A histidine on one of the target's helices marks this binding site, with leucine, methionine and alanine side chains nearby and loops completing the surface. The target is a bacterial 3-hydroxyacyl-CoA dehydrogenase C-terminal domain-containing protein, and the binder is a nanobody of 114 residues. All structures and outcomes here come from computation, not from experiment.

Target sequence: MRAVAFARQLKQEPVMVADGPGLVRARVVCCLINEAVSALMEGVASAEDIDKAMKLGTNYPYGPLEWADFIGLDTVLGILTGLFKEWGEDRYRPCPLLRHMVAARQLGRKTGQGFFSYNKAE

Starting nanobody: QVQLVETGGGLVQPGGSLRLSCTASGFTFSSRGMTWYRQAPGKQRELVAVIGTDSSDKNYTDSVRGRFTISRDNTKNMVYLQMNSLKPEDTAVYYCNVLASSSWGQGTQVTVSS

Predicted structure:
């Protein structure tokens, strides 16, 4: 999966500068995810509603929260943390909800629960 | 129709303790992570604690770490928040919620005052 390859590339190149091709896509995707998580934490809409609105507005096949569950919330957090350390800009500061979910091991598809549930019996 | 009922709030002196309870229904409780939030007058709702589907998977906001403990009982569909060493700044309405949900109950008022 592209998300797995993406995460492996970032882990394998710790000294890679921010303007590398893979790092640009990682930066854009993770910032979009971070903003979606912030909206979720504010309690104004459910994860489903946020992703639906983003898909309709961007014509992407996946919403940012669903994509975060594919990538793994731990990977998204690692990328944002690295960007925040490198650039020091608030837009890269990981949302507290994201940090809490990772620490509580709600990591997405690989744990059966992230922003969405993947362990349904029915 | 997720339903969440918070209880256990009250008036307590600084340094005191309270245990909040949350009864959850309308979904498969054991398959969902749970959260506690709080909202002080005139402030935005803020995250307090998260617990995963495994009871050992938890995290807390820094201001309550070491003082509050989140727990769950999947046999009773209940989430708890044990609050120790309470401070005036913990005064708020406390809400439980399903992780990544926007369904809210009435909350329970916690007032820490001398």
């Amino acid at each position: 999966m592209r998300a797995v390859a993406f995460a492996r590339q970032l882990k394998q190149e710790p000294v890679m500068v921010a303007d590398g091709p893979g790092l640009v896509r990682a930066r854009v995707v993770c910032c979009l995810i971070n903003e979606a998580v912030s909206a979720l934490m504010e309690g104004v809409a459910s994860a489903e509603d946020i992703d639906k609105a983003m898909k309709l507005g961007t014509n992407y096949p996946y919403g940012p929260l669903e994509w975060a569950d594919f990538i793994g919330l731990d990977t998204v957090l690692g990328i944002l943390t690295g960007l925040f350390k490198e650039w020091g800009e608030d837009r890269y500061r990981p949302c507290p909800l994201l940090r809490h979910m990772v620490a509580a091991r709600q990591l997405g598809r690989k744990t059966g629960q992230g922003f969405f549930s993947y362990n349904k019996a029915e | 129709q997720v339903q969440l009922v918070e209880t256990g709030g009250g008036l307590v002196q600084p340094g005191g303790s309270l245990r909040l309870s949350c009864t959850a229904s309308g979904f498969t409780f054991s398959s969902r992570g749970m959260t506690w939030y709080r909202q002080a007058p005139g402030k935005q709702r803020e995250l307090v604690a998260v617990i995963g589907t495994d009871s050992s998977d938890k995290n807390y906001t820094d201001s309550v770490r070491g003082r509050f403990t989140i727990s769950r009982d999947n046999t009773k569909n209940m989430v708890y928040l044990q609050m120790n060493s309470l401070k005036p700044e913990d005064t708020a309405v406390y809400y439980c919620n399903v992780l990544a949900s926007s369904s809210w109950g009435q909350g329970t008022q916690v007032t820490v005052s001398s």

Numbering runs sequentially along each chain and follows no antibody scheme. At the start, the binder's Leu47 (framework), Val50 and Asn59 (both CDR2) gather around that histidine, target His100. In CDR3, Leu99 meets target Met101, and Ala100 makes a backbone-to-backbone hydrogen bond with target Ala47. Every swap is made in the binder, on the running best.

What is the predicted binding consequence of asparagine in place of both Ser31 and Asp57? Enhanced binding, and this design becomes the running best. In CDR1, position 31 still brushes target Gln113 and Ser117 and now grazes Asn119 too. In CDR2, position 57 loses its negative charge but stays against target Ala104 and Arg105. This design alone cannot divide the credit between the swaps.

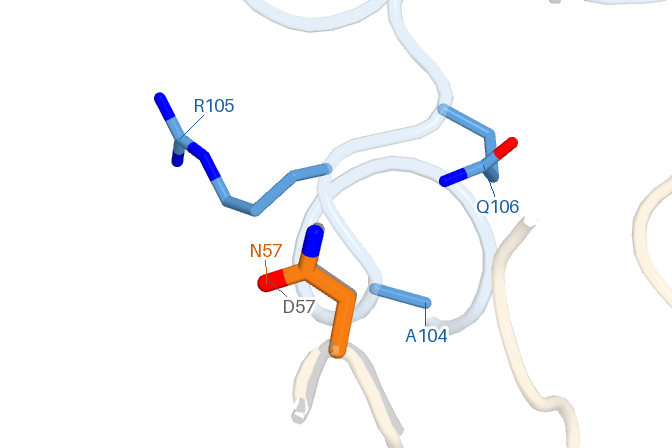
Asparagine (orange, the new side chain) in place of Asp57 (gray, the old), with target Ala104, Arg105 and Gln106 in blue. In every panel, a dashed line is a polar contact in that particular model; the discussion ignores those that don't recur across predictions.

Can you tell me whether isoleucine in place of Leu99 improves or worsens predicted binding? It improves it, and the swap is kept. Leucine lies against target Met101 and Gln106, whereas isoleucine keeps only Met101. Elsewhere, binder Asn31 gains a hydrogen bond to target Asn119, and binder Thr53 meets target Gln113. Isoleucine is similarly hydrophobic but branches closer to the backbone, which may let the neighbouring loops settle better.

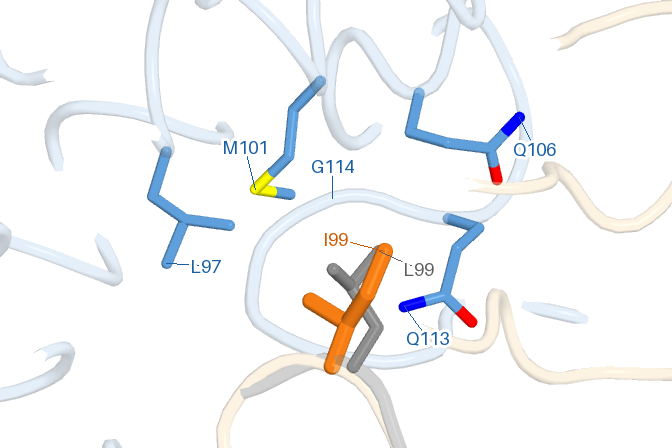
Isoleucine in place of Leu99, with target Met101, Gln106 and Gln113.

In the computational model, does glutamine in place of Arg32 tighten or loosen the complex? Neither; it is about unchanged, and Arg32 stays. This CDR1 arginine only skims target Gln113, Phe115 and Ser117, and glutamine still skims Gln113 and Ser117. Contacts elsewhere come and go, including a gain at target Met41 and a loss at target Leu40. The positive charge seems to contribute little.

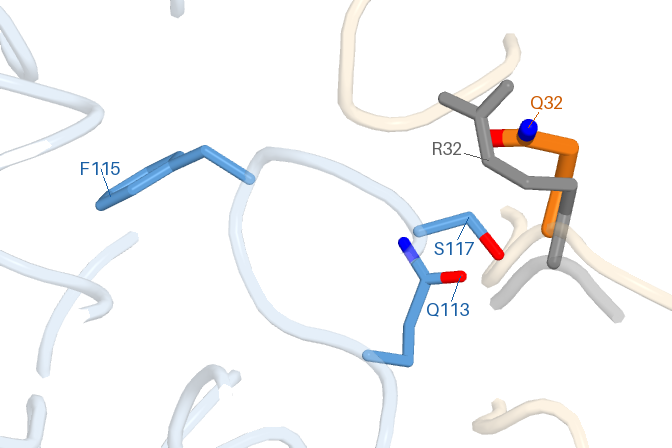
Glutamine in place of Arg32, with target Gln113, Phe115 and Ser117.

How does the design with leucine in place of Asn57 fare against the running best? It fares far worse in the prediction and is dropped. Asparagine rests against target Ala104 and Arg105, but with leucine the nanobody cannot be placed reliably. The two side chains are similar in size, so the loss of a flat, polar amide beside the arginine is a plausible cause.

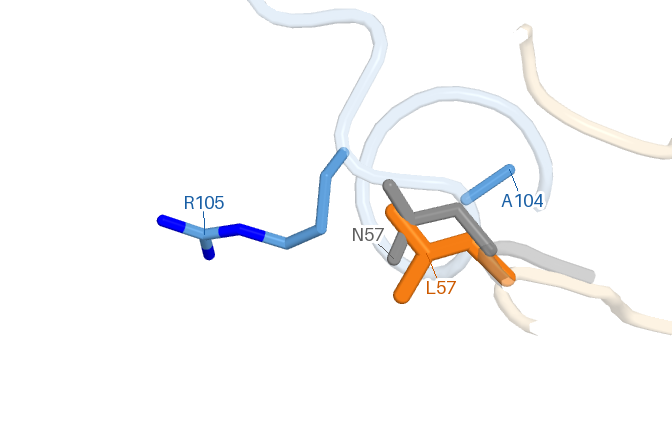
Leucine in place of Asn57, with target Ala104 and Arg105.

What does asparagine in place of Gly33 mean for predicted binding? Greatly reduced binding, so Gly33 stays. This CDR1 glycine lightly touches target Gln106 and Gln113, and the new design has no dependable binding arrangement. There may be no room for a side chain here, or the loop may need a backbone shape that glycine adopts most easily.

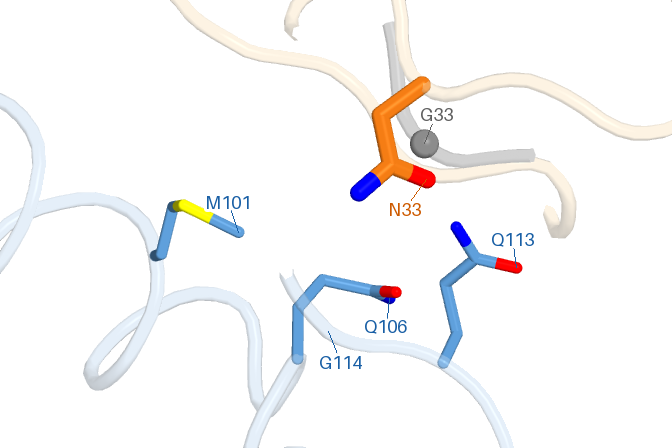
Asparagine in place of Gly33, with target Met101, Gln106, Gln113 and Gly114.

Is proline in place of Ala100 expected to improve or worsen binding? It worsens it sharply, and the swap is discarded. Alanine contacts target Leu40 and Phe115 while its backbone bonds to that of target Ala47. With proline, the model settles on no clear complex. Proline lacks a backbone amide hydrogen and restricts the chain, and either property could disrupt that bond.

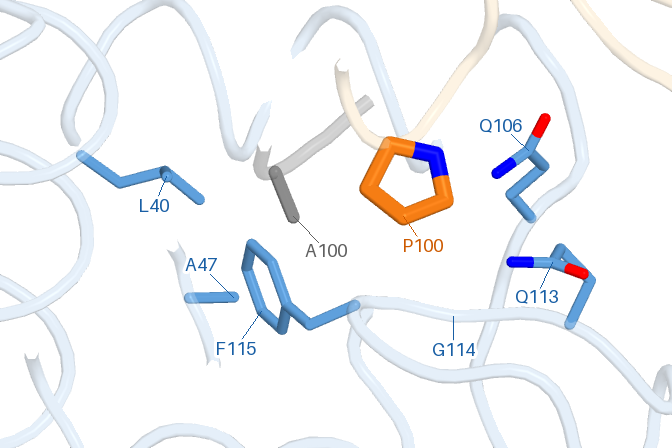
Proline in place of Ala100, with target Leu40, Ala47 and Phe115.

Does phenylalanine in place of Val50 tighten or loosen the modelled complex? It loosens it greatly, so Val50 remains. Valine fits against target His100 and Ala104, while the phenylalanine design finds no convincing position. The aromatic ring is probably too large for a space that suits a short, branched side chain.

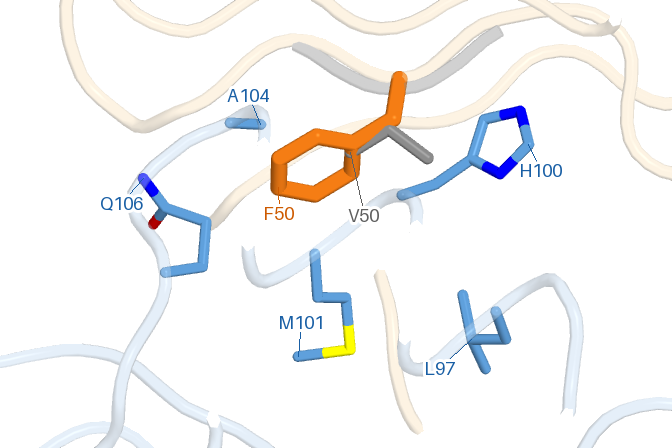
Phenylalanine in place of Val50, laid onto the earlier design's pose, with target His100, Met101 and Ala104.

Could you describe how a design with phenylalanine in place of Asn59 and leucine in place of Ile99 fares? It is predicted to fare far worse, and neither swap is kept. In the running best, Asn59 meets target His100 and Ala103, and Ile99 meets target Met101; the new contacts are too uncertain to read. Leu99 allows a well-defined complex in earlier designs, so suspicion falls on the phenylalanine, though it is not tested alone.

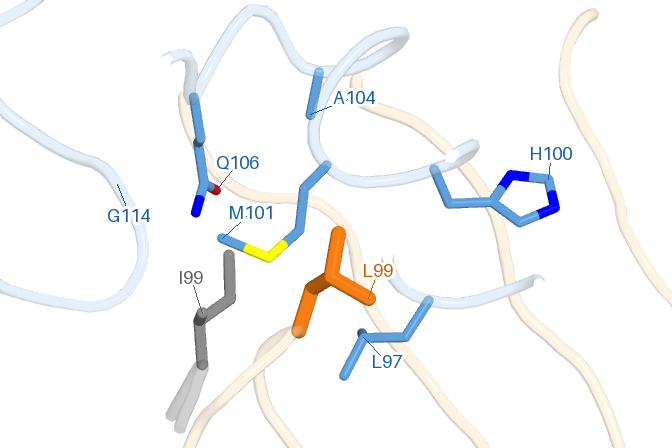
Leucine in place of Ile99, with target Leu97, His100, Met101 and Gln106.

What is the computed effect on binding of lysine in place of Arg32 and phenylalanine in place of Asn57? Much reduced binding, and the running best stands. Arg32's light contacts and Asn57's fit against target Ala104 and Arg105 give way to an ill-defined complex. Lysine preserves the charge, whereas phenylalanine, like leucine before it, makes position 57 hydrophobic. That makes phenylalanine the likelier cause, without proving it.

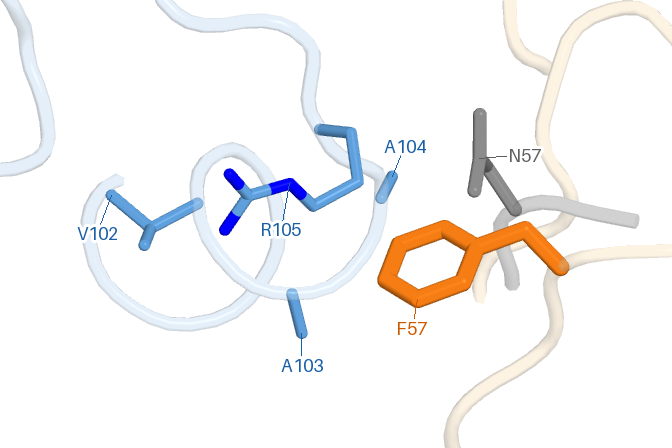
Phenylalanine in place of Asn57, with target Val102, Ala103, Ala104 and Arg105.

Do serine in place of Asn31 and tyrosine in place of Arg32 improve or worsen predicted binding? They worsen it, and both are dropped. Position 31 trades its packing and hydrogen bond with target Asn119 for a backbone hydrogen bond to target Ser117, which the tyrosine also leans on. Framework Trp104 of the binder loses its hydrogen bond to the backbone of target Gly43. The new contacts apparently do not repay the losses, but neither swap can be singled out.

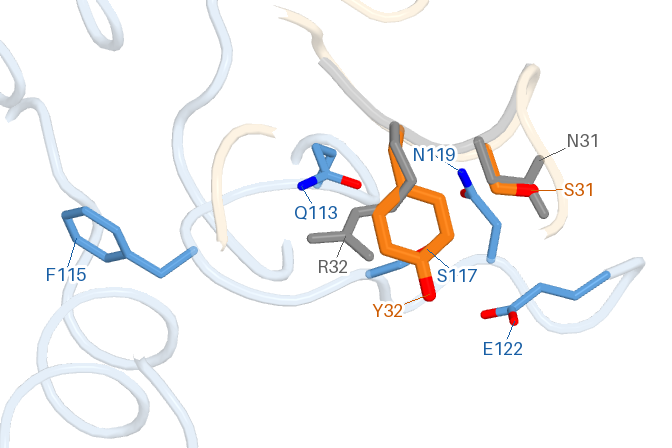
Serine in place of Asn31 and tyrosine in place of Arg32, with target Gln113, Phe115, Ser117 and Asn119.

In the model, does valine in place of Asn31 tighten or loosen the complex? It loosens it a great deal, so Asn31 stays. Valine's side chain cannot hydrogen bond, and it leaves target Asn119 for Ala121 and Glu122 at the end of the target chain. A new bond from binder Ser102 to the backbone of target Ser46 does not rescue the design. This largely polar edge of the site seems to prefer a polar partner.

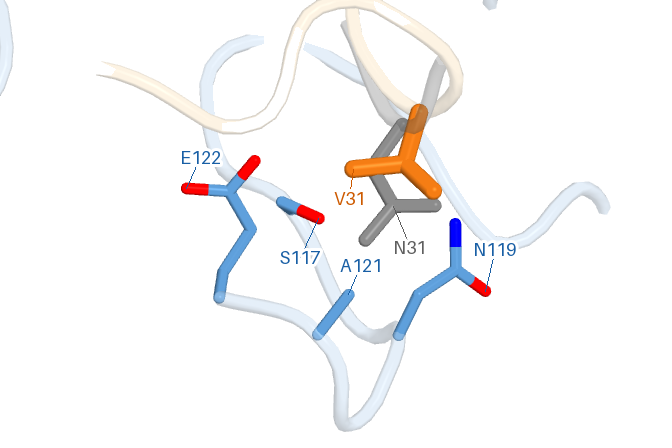
Valine in place of Asn31, with target Ser117, Asn119, Ala121 and Glu122.

How does aspartate in place of Asn57 fare compared with the running best? It fares worse in the model, and Asn57 is retained. Both residues lie against target Ala104 and Arg105, and aspartate shows no salt bridge despite the nearby positive charge. Binder Asn31 also loses its packing with target Asn119. This reversal isolates a benefit of asparagine at 57, although the local contacts do not explain it.

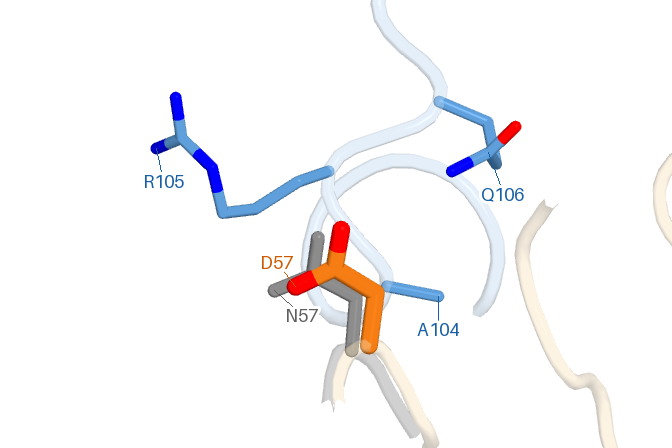
Aspartate in place of Asn57, with target Ala104, Arg105 and Gln106.

What is the predicted consequence of leucine in place of Asn59? Greatly reduced binding, so the swap is set aside. Asparagine sits against target His100 and Ala103, while leucine leaves the nanobody without a trustworthy placement. Since size changes little, the polarity or flat shape of the amide probably matters beside the histidine.

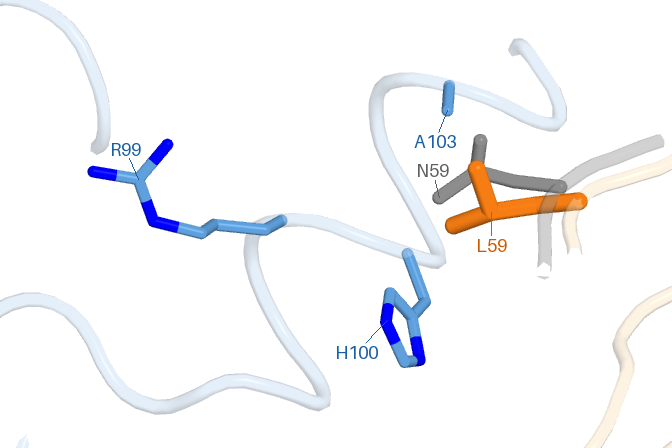
Leucine in place of Asn59, with target Arg99, His100 and Ala103.

Can you tell me whether serine in place of Gly33, with phenylalanine in place of Asn57, improves or worsens modelled binding? The pair worsens it severely and is not carried forward. Gly33 lies close to target Gln106 and Gln113, and Asn57 against target Ala104 and Arg105, but no reliable complex emerges after the swaps. Both add bulk at positions already seen to be sensitive, so either could be responsible.

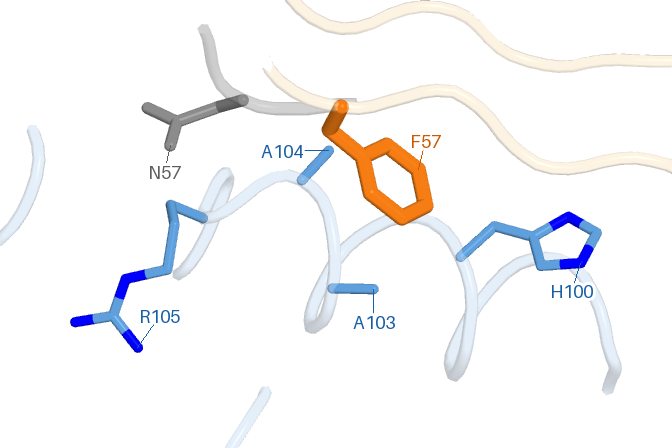
Phenylalanine in place of Asn57, with target His100, Ala103, Ala104 and Arg105.

Do arginine in place of Thr28 and valine in place of Lys58 tighten or loosen the computed complex? Neither; it is much the same, and the running best holds. In CDR1, Thr28 has no lasting contact, whereas arginine forms a salt bridge with target Glu122. Position 58 only grazes target Ala103 and Ala104 either way. Hydrogen bonds from binder Asn31 to target Asn119 and from the binder's Tyr60 backbone to target His100 disappear. These losses may offset the bridge, or a bridge to the chain's last residue may be worth little.

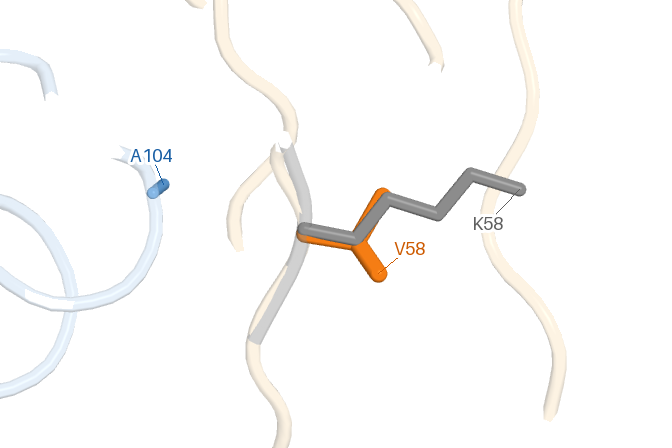
Valine in place of Lys58, with target Ala104.

How does a design with isoleucine in place of Asn57 and phenylalanine in place of Asn59 fare? It is predicted to fare far worse, so both asparagines stay. In the running best, binder Asn57 rests on target Ala104 and Arg105, and binder Asn59 on target His100 and Ala103; after the swaps, the model cannot say where the nanobody sits. The result fits a need for polar side chains along this stretch of CDR2, since leucine is poorly tolerated at either position, but the share of each swap is unknown.

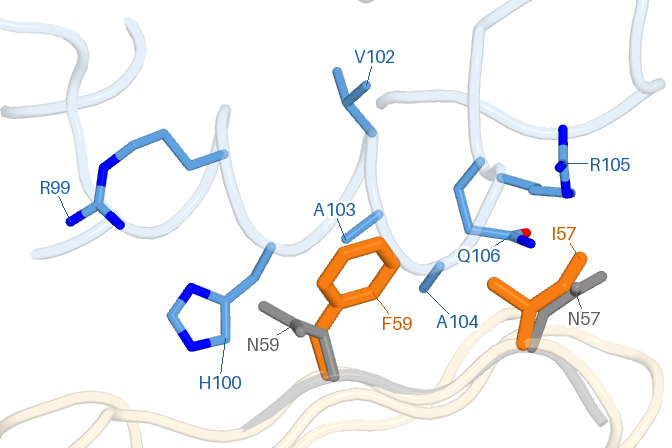
Isoleucine in place of Asn57 and phenylalanine in place of Asn59, laid onto the earlier design's pose, with target His100, Ala103, Ala104 and Arg105.

What is the expected binding consequence of glycine in place of Ala100? Enhanced binding, giving a new running best. Glycine gives up alanine's contacts with target Leu40 and Phe115 but keeps the backbone bond with target Ala47, and binder Ser102 gains a hydrogen bond to the backbone of target Ser46. Binder Asn31 lets go of target Asn119, and binder Tyr60 loses its backbone bond to target His100. A smaller, more flexible residue may seat CDR3 well enough to outweigh these losses.

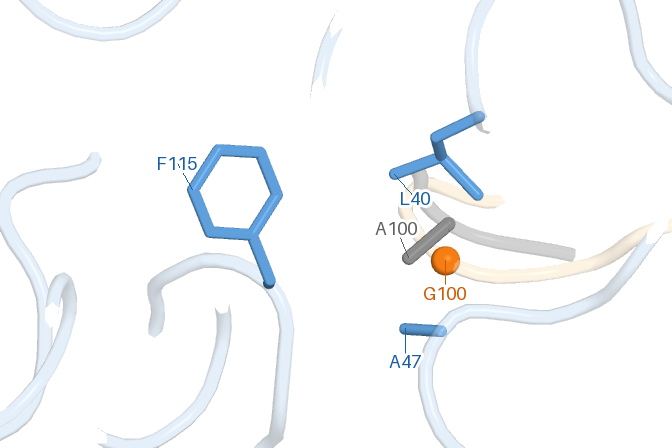
Glycine in place of Ala100, with target Leu40, Ala47 and Phe115.

Do threonine in place of Asn31 and glutamine in place of Arg32 improve or worsen predicted binding? Neither; the pair looks neutral and is not adopted. Threonine keeps the backbone hydrogen bond that Asn31 now makes to target Ser117 and adds contact with target Asn119, while position 32 stays peripheral. The binder's Gly33 backbone gains a bond to target Gln113, and its Trp104 loses the one to target Gly43. Threonine resembles valine but carries a hydroxyl, which fits a preference for polarity at 31, though the two designs also differ elsewhere.

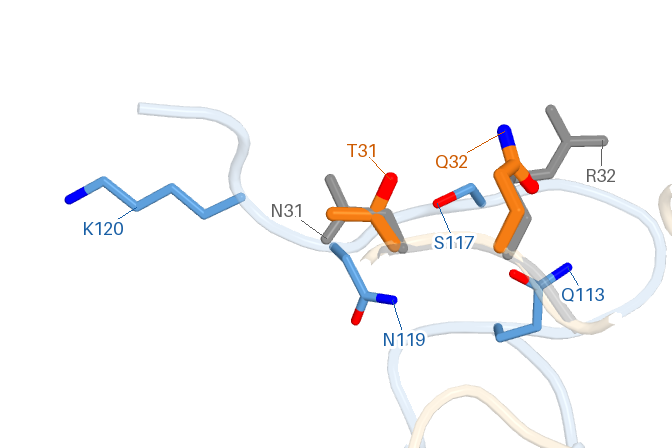
Threonine in place of Asn31 and glutamine in place of Arg32, with target Gln113, Ser117, Asn119 and Lys120.

The best design overall carries asparagine in place of Ser31 and of Asp57, isoleucine in place of Leu99 and glycine in place of Ala100. It is predicted to bind far better than the start, and its interface is modelled with confidence.

Final nanobody: QVQLVETGGGLVQPGGSLRLSCTASGFTFSNRGMTWYRQAPGKQRELVAVIGTDSSNKNYTDSVRGRFTISRDNTKNMVYLQMNSLKPEDTAVYYCNVIGSSSWGQGTQVTVSS

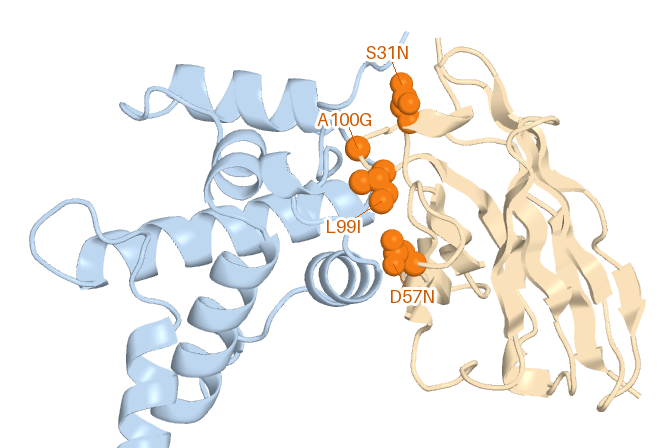
The whole final complex, with the target in pale blue, the binder in pale orange and the side chains that differ from the start as orange spheres.

Around target His100, the predictions favor modest hydrophobic side chains bordered by neutral polar ones. Binder Leu47 covers target Leu97 and His100, Val50 meets target His100 and Ala104, and Ile99, preferred over leucine, meets target Met101 and Phe115. Asparagine is the best residue tried at binder positions 57 and 59, which between them face target His100 and Ala103 to Arg105.

Along the target loop leading into Ala47, the predictions favor hydrogen bonds to the backbone: binder Gly100 with target Ala47, Ser102 with target Ser46, and Trp104 with target Gly43. Toward the target's C-terminus, they favor glycine at binder position 33 and a small polar residue at 31, with binder Thr53 resting on target Gln113. Position 32 accepts glutamine about as readily as arginine.

The swaps to avoid, as modelled, are hydrophobic residues at 57 or 59, valine at 31, an aromatic ring at 50, added bulk at 33 and proline at 100. An extra contact, even a salt bridge, does not by itself bring better predicted binding.